# Substitutions in a minibinder against TraA

The target is the conjugal transfer protein TraA from Alphaproteobacteria, and the sequence used here may represent just one domain.

Target sequence: MRELTDSRKAFEEVRPFGWRDAEAAYAKNPALPAEAASGRVQRAITALQLETEIRTDRADLGKRADRFIDNWKKLEAKSLAQYQGSDIGGYRATRRTMGEMAYKLERDPQLKSVLANRKAALGIAMDSQRSIGRELCFKHGIDYGIGRGIGIGM

The starting minibinder, 67 residues long: SYRKEIEEKVIEIFKKIVKSKSLDFNIAVGLILLYIEEISDEDLLKLLKKVPPDHYEEFKKIIEENN

The predicted pose of the binder on its target:
């Protein structure tokens, strides 16, 4: 009955994340080993497949979140440089792009959910009462609706 | 197919001894069942060594007879 530490290493050489996915599946559904013993093996296999899909989907969302953060920070730096360099037209265009990104984020619930756990990377307080895209606009003084339509003040 | 034959034998072994309740054993068996149609014979044999040692040569024979 002693644990098989060498087993884990061998399995990870074949599929690096498989053991971790199986640990997650069995932690979420502790009855699965006993069900497999009664002959209902397919539920265990399905649960392992699901954990792999969840991890893979989250990795893709994580990359999308990284790109959003990187792009936002680049636009933030660009707008500051434009303002300091008296490029007012460029400054306004950059802020419009930031507003459009925030507006689009609010319509992307998966990305918004991931970014809600990464507010510090965007300079937002974790306890903010606004949704994340609205809070980004608030922090930078950007009219949240600027990407939706025409404002009288431009 | 011989992968199906191996799968059935792994399930039979799993039923016999999963009640000994090693979490690591249950993980190893579950992963073999998940991977069995996707991995190479070399990788499959490597993993099968980690699941009941009394049957490894039997698994190896099945694989070799079908290559």
């Amino acid at each position: 009955m002693r644990e098989l530490t060498d087993s884990r290493k061998a399995f990870e050489e074949v599929r690096p994340f498989g053991w971790r996915d199986a640990e997650a599946a069995y932690a979420k559904n502790p009855a699965l080993p006993a069900e497999a013993a009664s002959g209902r093996v397919q539920r265990a296999i399905t649960a392992l497949q699901l954990e792999t899909e969840i991890r893979t989907d989250r990795a893709d969302l994580g990359k999308r979140a990284d790109r959003f953060i990187d792009n936002w920070k680049k636009l933030e730096a660009k707008s500051l440089a434009q303002y300091q360099g008296s490029d007012i037209g460029g400054y306004r265009a950059t802020r419009r792009t930031m507003g459009e990104m925030a507006y689009k984020l609010e319509r992307d619930p998966q990305l918004k959910s991931v970014l809600a756990n990464r507010k510090a990377a965007l300079g937002i307080a974790m306890d903010s009462q606004r949704s994340i895209g609205r809070e980004l606009c608030f922090k930078h003084g950007i009219d949240y609706g600027i990407g939706r339509g025409i404002g009288i003040g431009m | 197919s011989y992968r199906k034959e191996i799968e059935e034998k792994v399930i039979e072994i799993f039923k016999k001894i999963v009640k000994s309740k090693s979490l690591d054993f249950n993980i190893a068996v579950g992963l073999i069942l998940l991977y069995i149609e996707e991995i190479s014979d070399e990788d499959l044999l490597k993993l099968l060594k980690k699941v009941p040692p009394d049957h490894y040569e039997e698994f190896k024979k099945i694989i070799e007879e079908n290559n």

The site is mostly helical. Target F11, V14, W19, A22 and Y26 offer a largely hydrophobic surface, which continues across A36, V41, I45 and L48, while target R15 adds a positive charge. The binder meets it mainly through helix 2, with help from helices 1 and 3.

All structures and outcomes here come from a prediction model, and binding has not been measured. Every substitution is in the binder, and each design is compared with the baseline, the best design so far.

## A28->S, L34->D and L47->A

In helix 2, A28 touches target F11 and W19, and L34 touches target L48 and Q49. In helix 3, L47 covers target A10, F11 and V14. Predicted recognition in this variant is far poorer than in the baseline, and no reliable complex emerges. All three substitutions reduce hydrophobicity, a plausible shared cause.

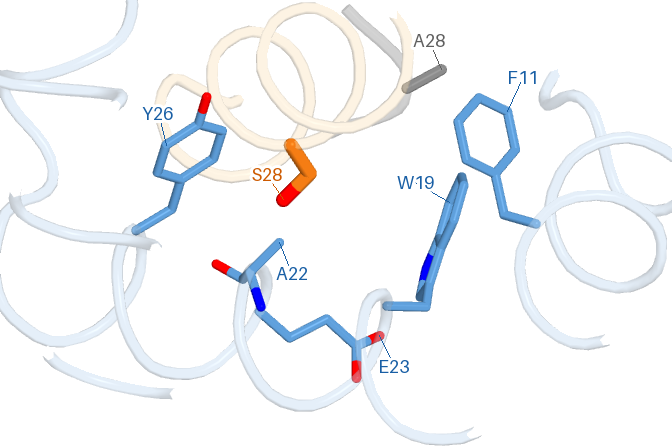
A28->S laid onto the earlier pose near target F11 and W19, with the old side chain gray, the new one orange and target residues blue. Throughout, dashed lines are the polar contacts of just the one model drawn; the description keeps to bonds found in a majority of the models.

## L31->V and D43->K

L31, in helix 2, nestles among target F11, G18, W19, A22 and L48, while D43 in helix 3 touches target V14. Per the model, the pair probably impairs recognition severely. The binder's placement becomes uncertain. Valine may be too short for the pocket, though the charge reversal could also matter.

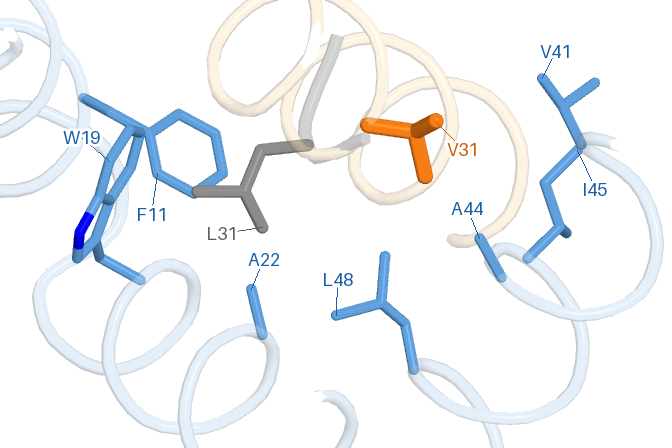
L31->V among target F11, W19, A22 and L48.

## N26->S and L34->K

N26, in helix 2, makes a backbone hydrogen bond to target Y26 and touches target P33. L34 lies against target L48 and Q49. The variant is predicted to bind worse, with no dependable docking geometry. Shortening one side chain and charging the other may both loosen packing.

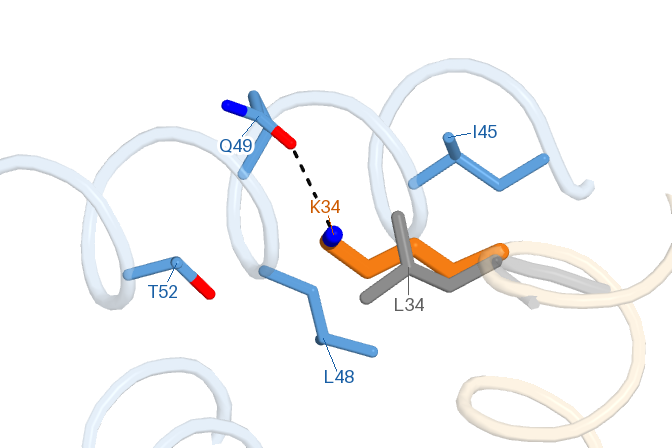
L34->K beside target I45, L48 and Q49.

## S22->T, G30->N and L47->T

Loop residue S22 has no lasting contact, G30 in helix 2 grazes target Y26 and L48, and L47 covers target A10, F11 and V14. Set against the baseline, this variant is a much weaker predicted binder. Its position is unresolved, perhaps because polar groups now face hydrophobic surfaces.

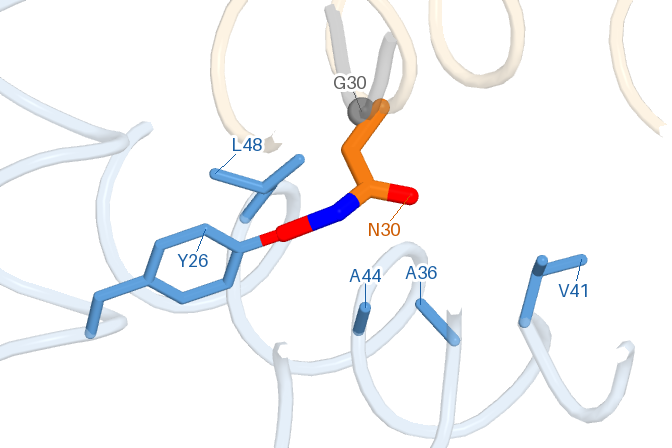
G30->N near target Y26, A44 and L48.

## L23->I

L23, early in helix 2, rests on target Y26. Against the baseline, L23->I likely loses heavily on predicted binding, and the model cannot place the binder reliably. Isoleucine matches leucine in size but branches closer to the backbone, so shape or helix preference may be responsible.

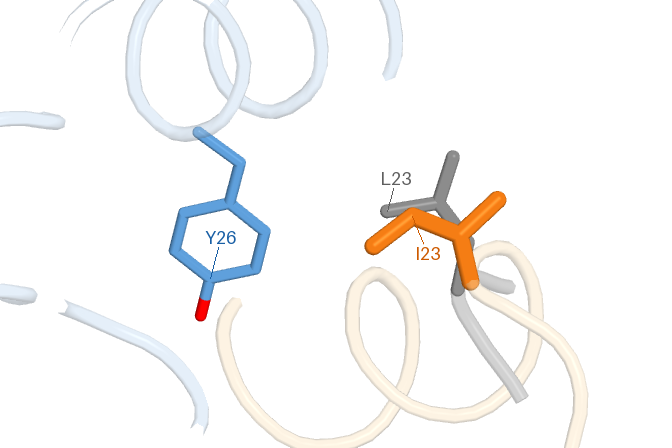
L23->I beside target Y26.

## I32->M

I32, in helix 2, leans on target F11. In the I32->M variant, computed recognition is far poorer than in the baseline. No trustworthy complex is available to inspect, but a longer, more flexible side chain may fit the ring less snugly.

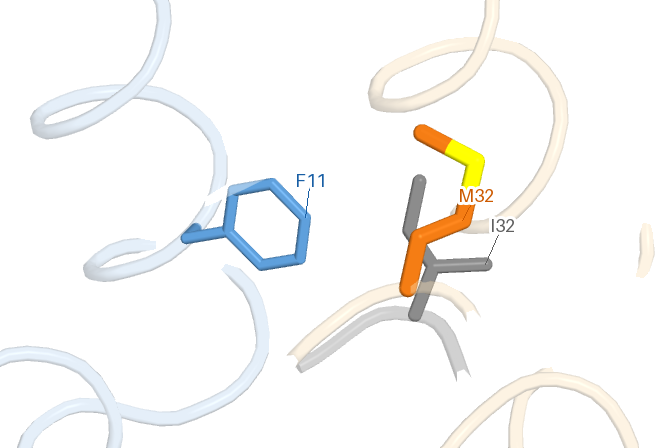
I32->M beside target F11.

## I32->L and D54->K

I32 contacts target F11, whereas D54 in helix 4 has no regular partner on the target. Per the model, the pair probably enhances recognition, and it becomes the baseline. L32 still touches target F11 and K54 makes no persistent contact, so the contacts do not explain the gain. Leucine's helix preference or the altered charge could contribute.

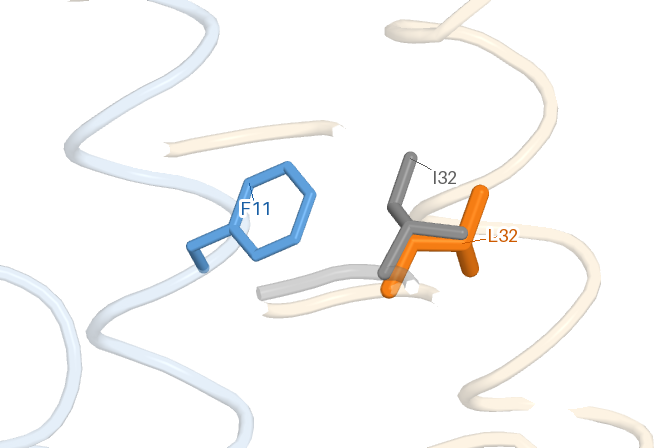
I32->L beside target F11.

## L47->F

L47 sits against target A10, F11 and V14. The L47->F variant is predicted to bind far worse, with no well-defined complex. Phenylalanine is also hydrophobic, which suggests that its bulky, rigid ring is the difficulty.

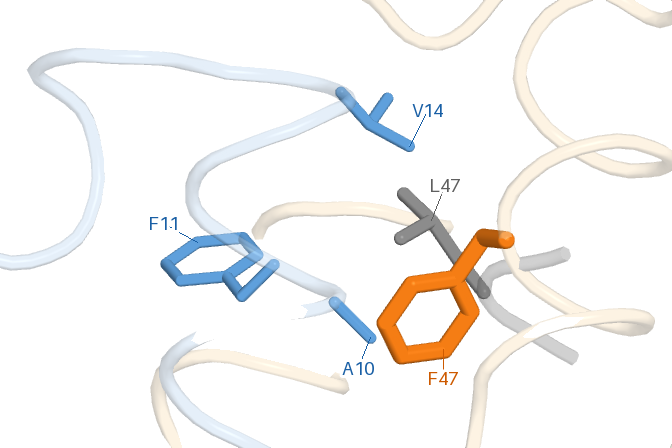
L47->F near target A10, F11 and V14.

## A28->Y, L32->Y and L47->F

All three original residues touch target F11, and A28 also meets target W19. Compared with the baseline, the variant is a much weaker binder in the model. Its docking is uncertain, possibly from aromatic crowding. Since L47->F already fares badly alone, we learn little about the tyrosines.

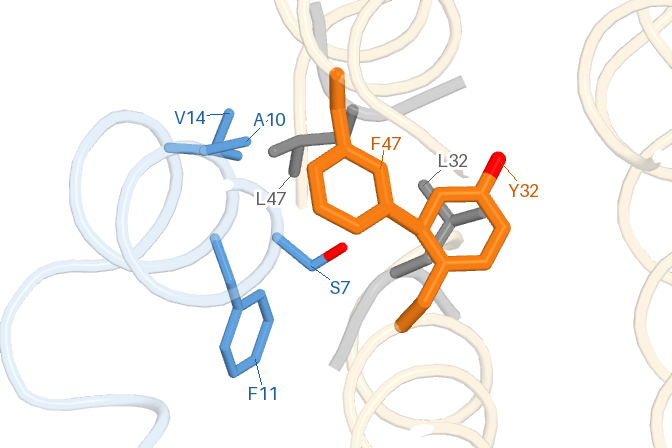
L47->F and L32->Y near target A10, F11 and V14.

## A28->L, Y35->L and K50->R

A28 adjoins target F11 and W19, Y35 in helix 2 lies along target R15, and K50 in helix 3 touches target S7 and A10. Against the baseline, this combination likely loses badly on computed binding. The new contacts cannot be trusted, but leucine may crowd position 28 or replace the tyrosine ring poorly.

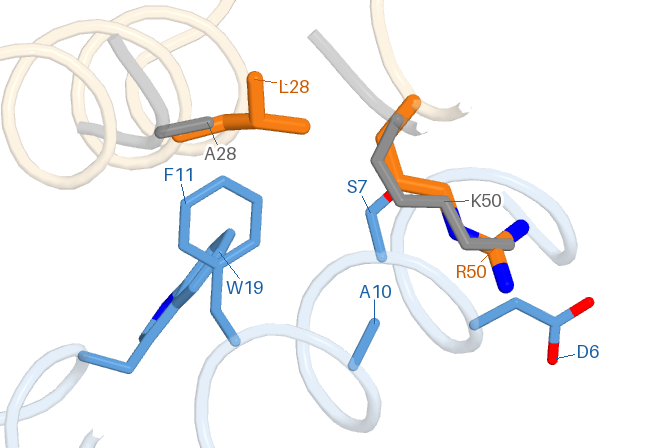
K50->R and A28->L near target S7, A10, F11 and W19.

## A28->L, L31->I and L32->A

These helix 2 residues all contact target F11, with L31 also reaching target G18, W19, A22 and L48. Modelled recognition is far poorer than in the baseline, and no convincing arrangement appears. Redistributing side-chain volume probably spoils the fit around the target's aromatic rings.

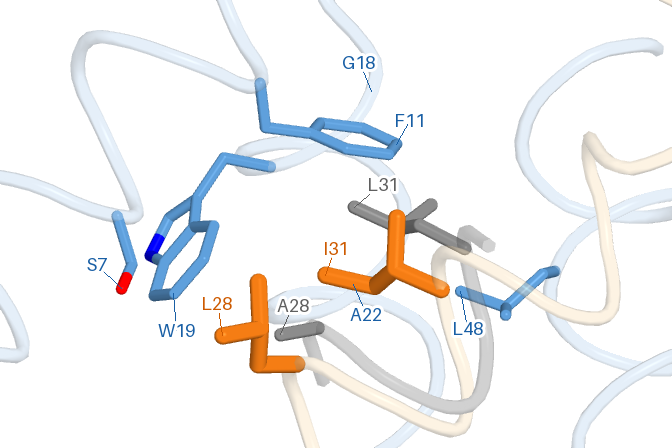
L31->I and A28->L among target F11, W19, A22 and L48.

## F14->Y, L31->A and L34->R

In the baseline, F14 of helix 1 covers target A36, A37 and V41, L31 fills its pocket, and L34 meets target L48 and Q49. Per the model, these substitutions probably impair recognition greatly.

Y14 loses target V41, A31 keeps only target F11, and R34 shifts to target I45 and L48. Elsewhere, binder K15 and K50 pick up target S38 and D6, respectively, but binder L23 leaves target Y26 and binder K46 loses its salt bridge to target E13. The emptied pocket is a likely cause, though it is not tested alone.

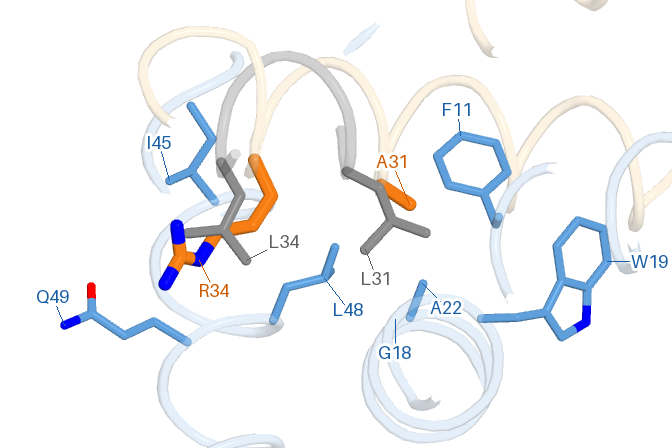
L31->A and L34->R near target F11, W19, I45 and L48.

## F14->K and E38->K

F14 covers target A36, A37 and V41, and E38 in helix 2 forms a salt bridge with target R15. The variant is expected to bind far worse, and its placement is unreliable. One lysine brings charge to a nonpolar patch, while the other may repel the arginine.

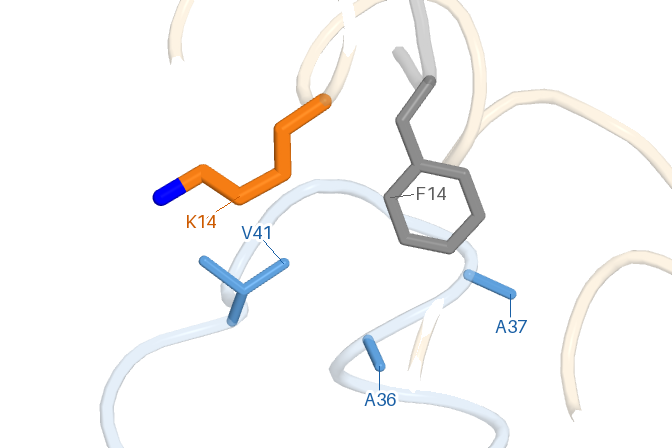
F14->K laid onto the earlier pose near target A36, A37 and V41.

## V18->G, A28->G and P52->M

A28 touches target F11 and W19. Neither V18 in helix 1 nor loop residue P52 holds a consistent contact in the baseline. Set against it, the variant is a stronger predicted binder, and all three substitutions carry forward.

G18 just brushes target A37, and G28 skims target F11 and W19. Binder Y35 gains target F11, while binder N26 loses its backbone hydrogen bond to target Y26. Removing the methyl group at 28 may let helix 2 settle better, but the other substitutions could equally contribute.

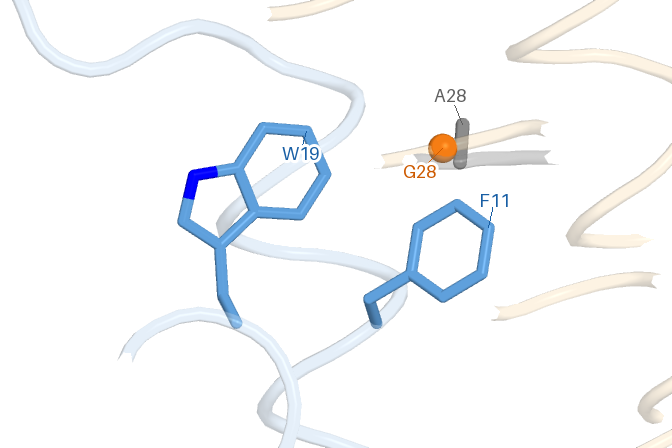
A28->G beside target F11 and W19.

## L47->Y

L47 still contacts target A10, F11 and V14. Against the new baseline, L47->Y likely loses by a wide margin on predicted binding, leaving the complex poorly defined. As with phenylalanine, the ring probably does not fit.

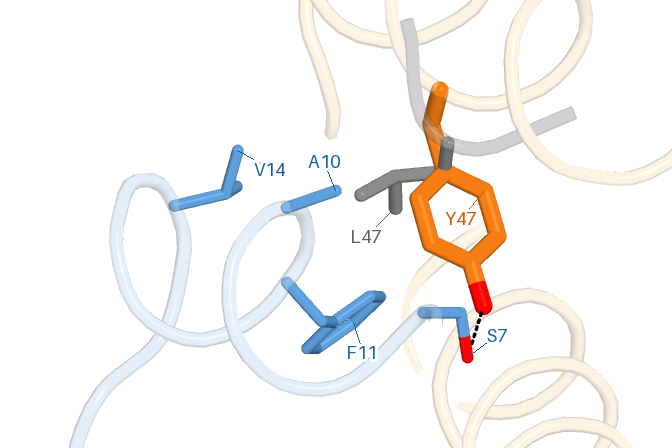
L47->Y near target S7, A10, F11 and V14.

## D24->E and L34->Q

D24, in helix 2, forms a salt bridge with target R2 and touches target W19. L34 meets target L48 and Q49. Predicted recognition in this variant is poorer than in the baseline. E24 touches target L4 and W19 without the salt bridge, and Q34 keeps leucine's partners. Either the lost ion pair or the added polarity at 34 could explain the decline.

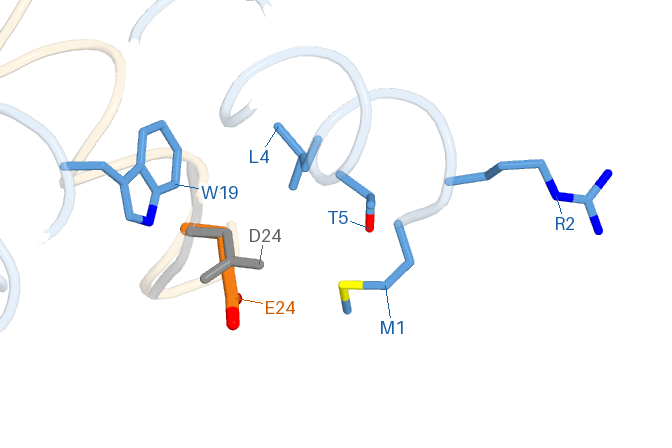
D24->E near target R2, L4 and W19.

## E38->F

E38 pairs with target R15. Per the model, E38->F probably impairs recognition sharply. F38 finds no stable partner. Binder N26 regains its backbone hydrogen bond to target Y26 and binder I39 touches target V14, but these apparently cannot make up for the salt bridge.

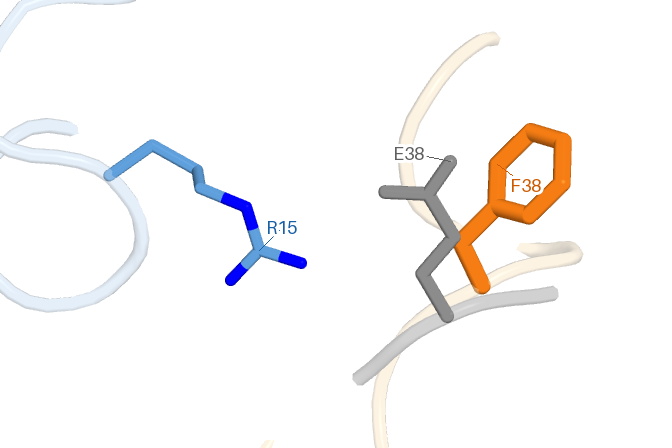
E38->F beside target R15.

## G30->V

G30 makes only glancing contact with target Y26 and L48. The G30->V variant is predicted to bind better and becomes the baseline.

V30 rests on target A44 and I45, probably filling spare hydrophobic space. Binder K19 gains target S38, and binder N26 gains packing and a hydrogen bond with target Y26. Binder I11, I27 and L33 lose target V41, E23 and I45, respectively, suggesting a shift in fit.

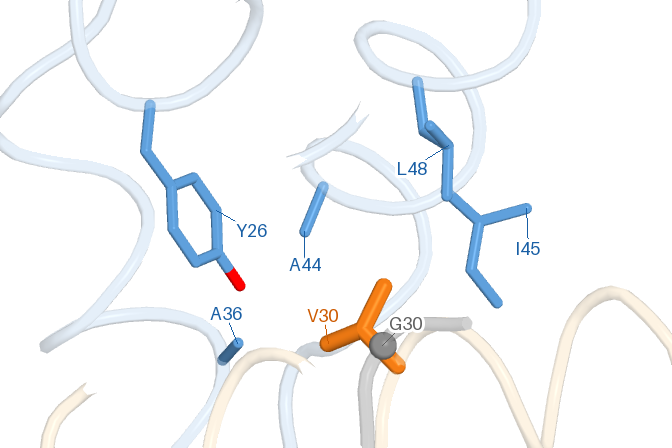
G30->V near target Y26, A44, I45 and L48.

## The resulting design and the target's preferences

The best design combines V18->G, A28->G, G30->V, I32->L, P52->M and D54->K. Its predicted binding is far better than that of the start, and its interface is modelled with confidence.

Final sequence: SYRKEIEEKVIEIFKKIGKSKSLDFNIGVVLLLLYIEEISDEDLLKLLKKVMPKHYEEFKKIIEENN

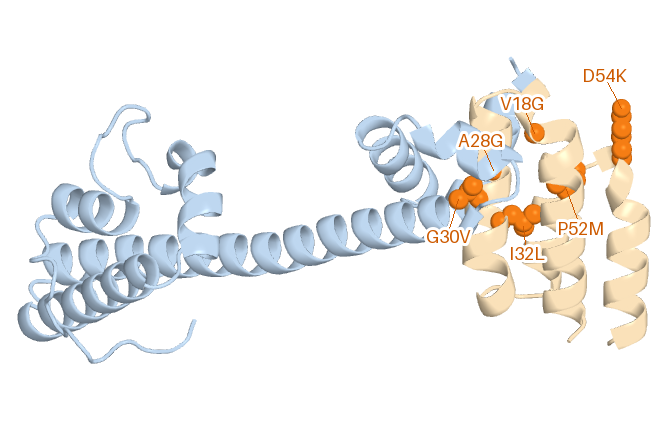
The final complex, with the target pale blue, the binder pale orange and side chains that differ from the start as orange spheres.

The predictions favor a closely fitted aliphatic face on binder helix 2: L31 in the pocket by target F11 and W19, L32 against target F11, V30 against target A44 and I45, and L23 on target Y26. Binder F14 and L34 extend this surface, and position 28 seems to suit a very small residue, although the evidence for positions 14, 28, 31 and 34, and for leucine at 32, comes from combined substitutions. The model also favors leucine at binder position 47 and an acidic side chain at 38 facing target R15.

The predictions argue against aromatic rings at 47, isoleucine at 23, methionine at 32 and loss of the charge at 38. More tentatively, they discourage shrinking L31, enlarging position 28 or putting polar groups on the binder's hydrophobic face.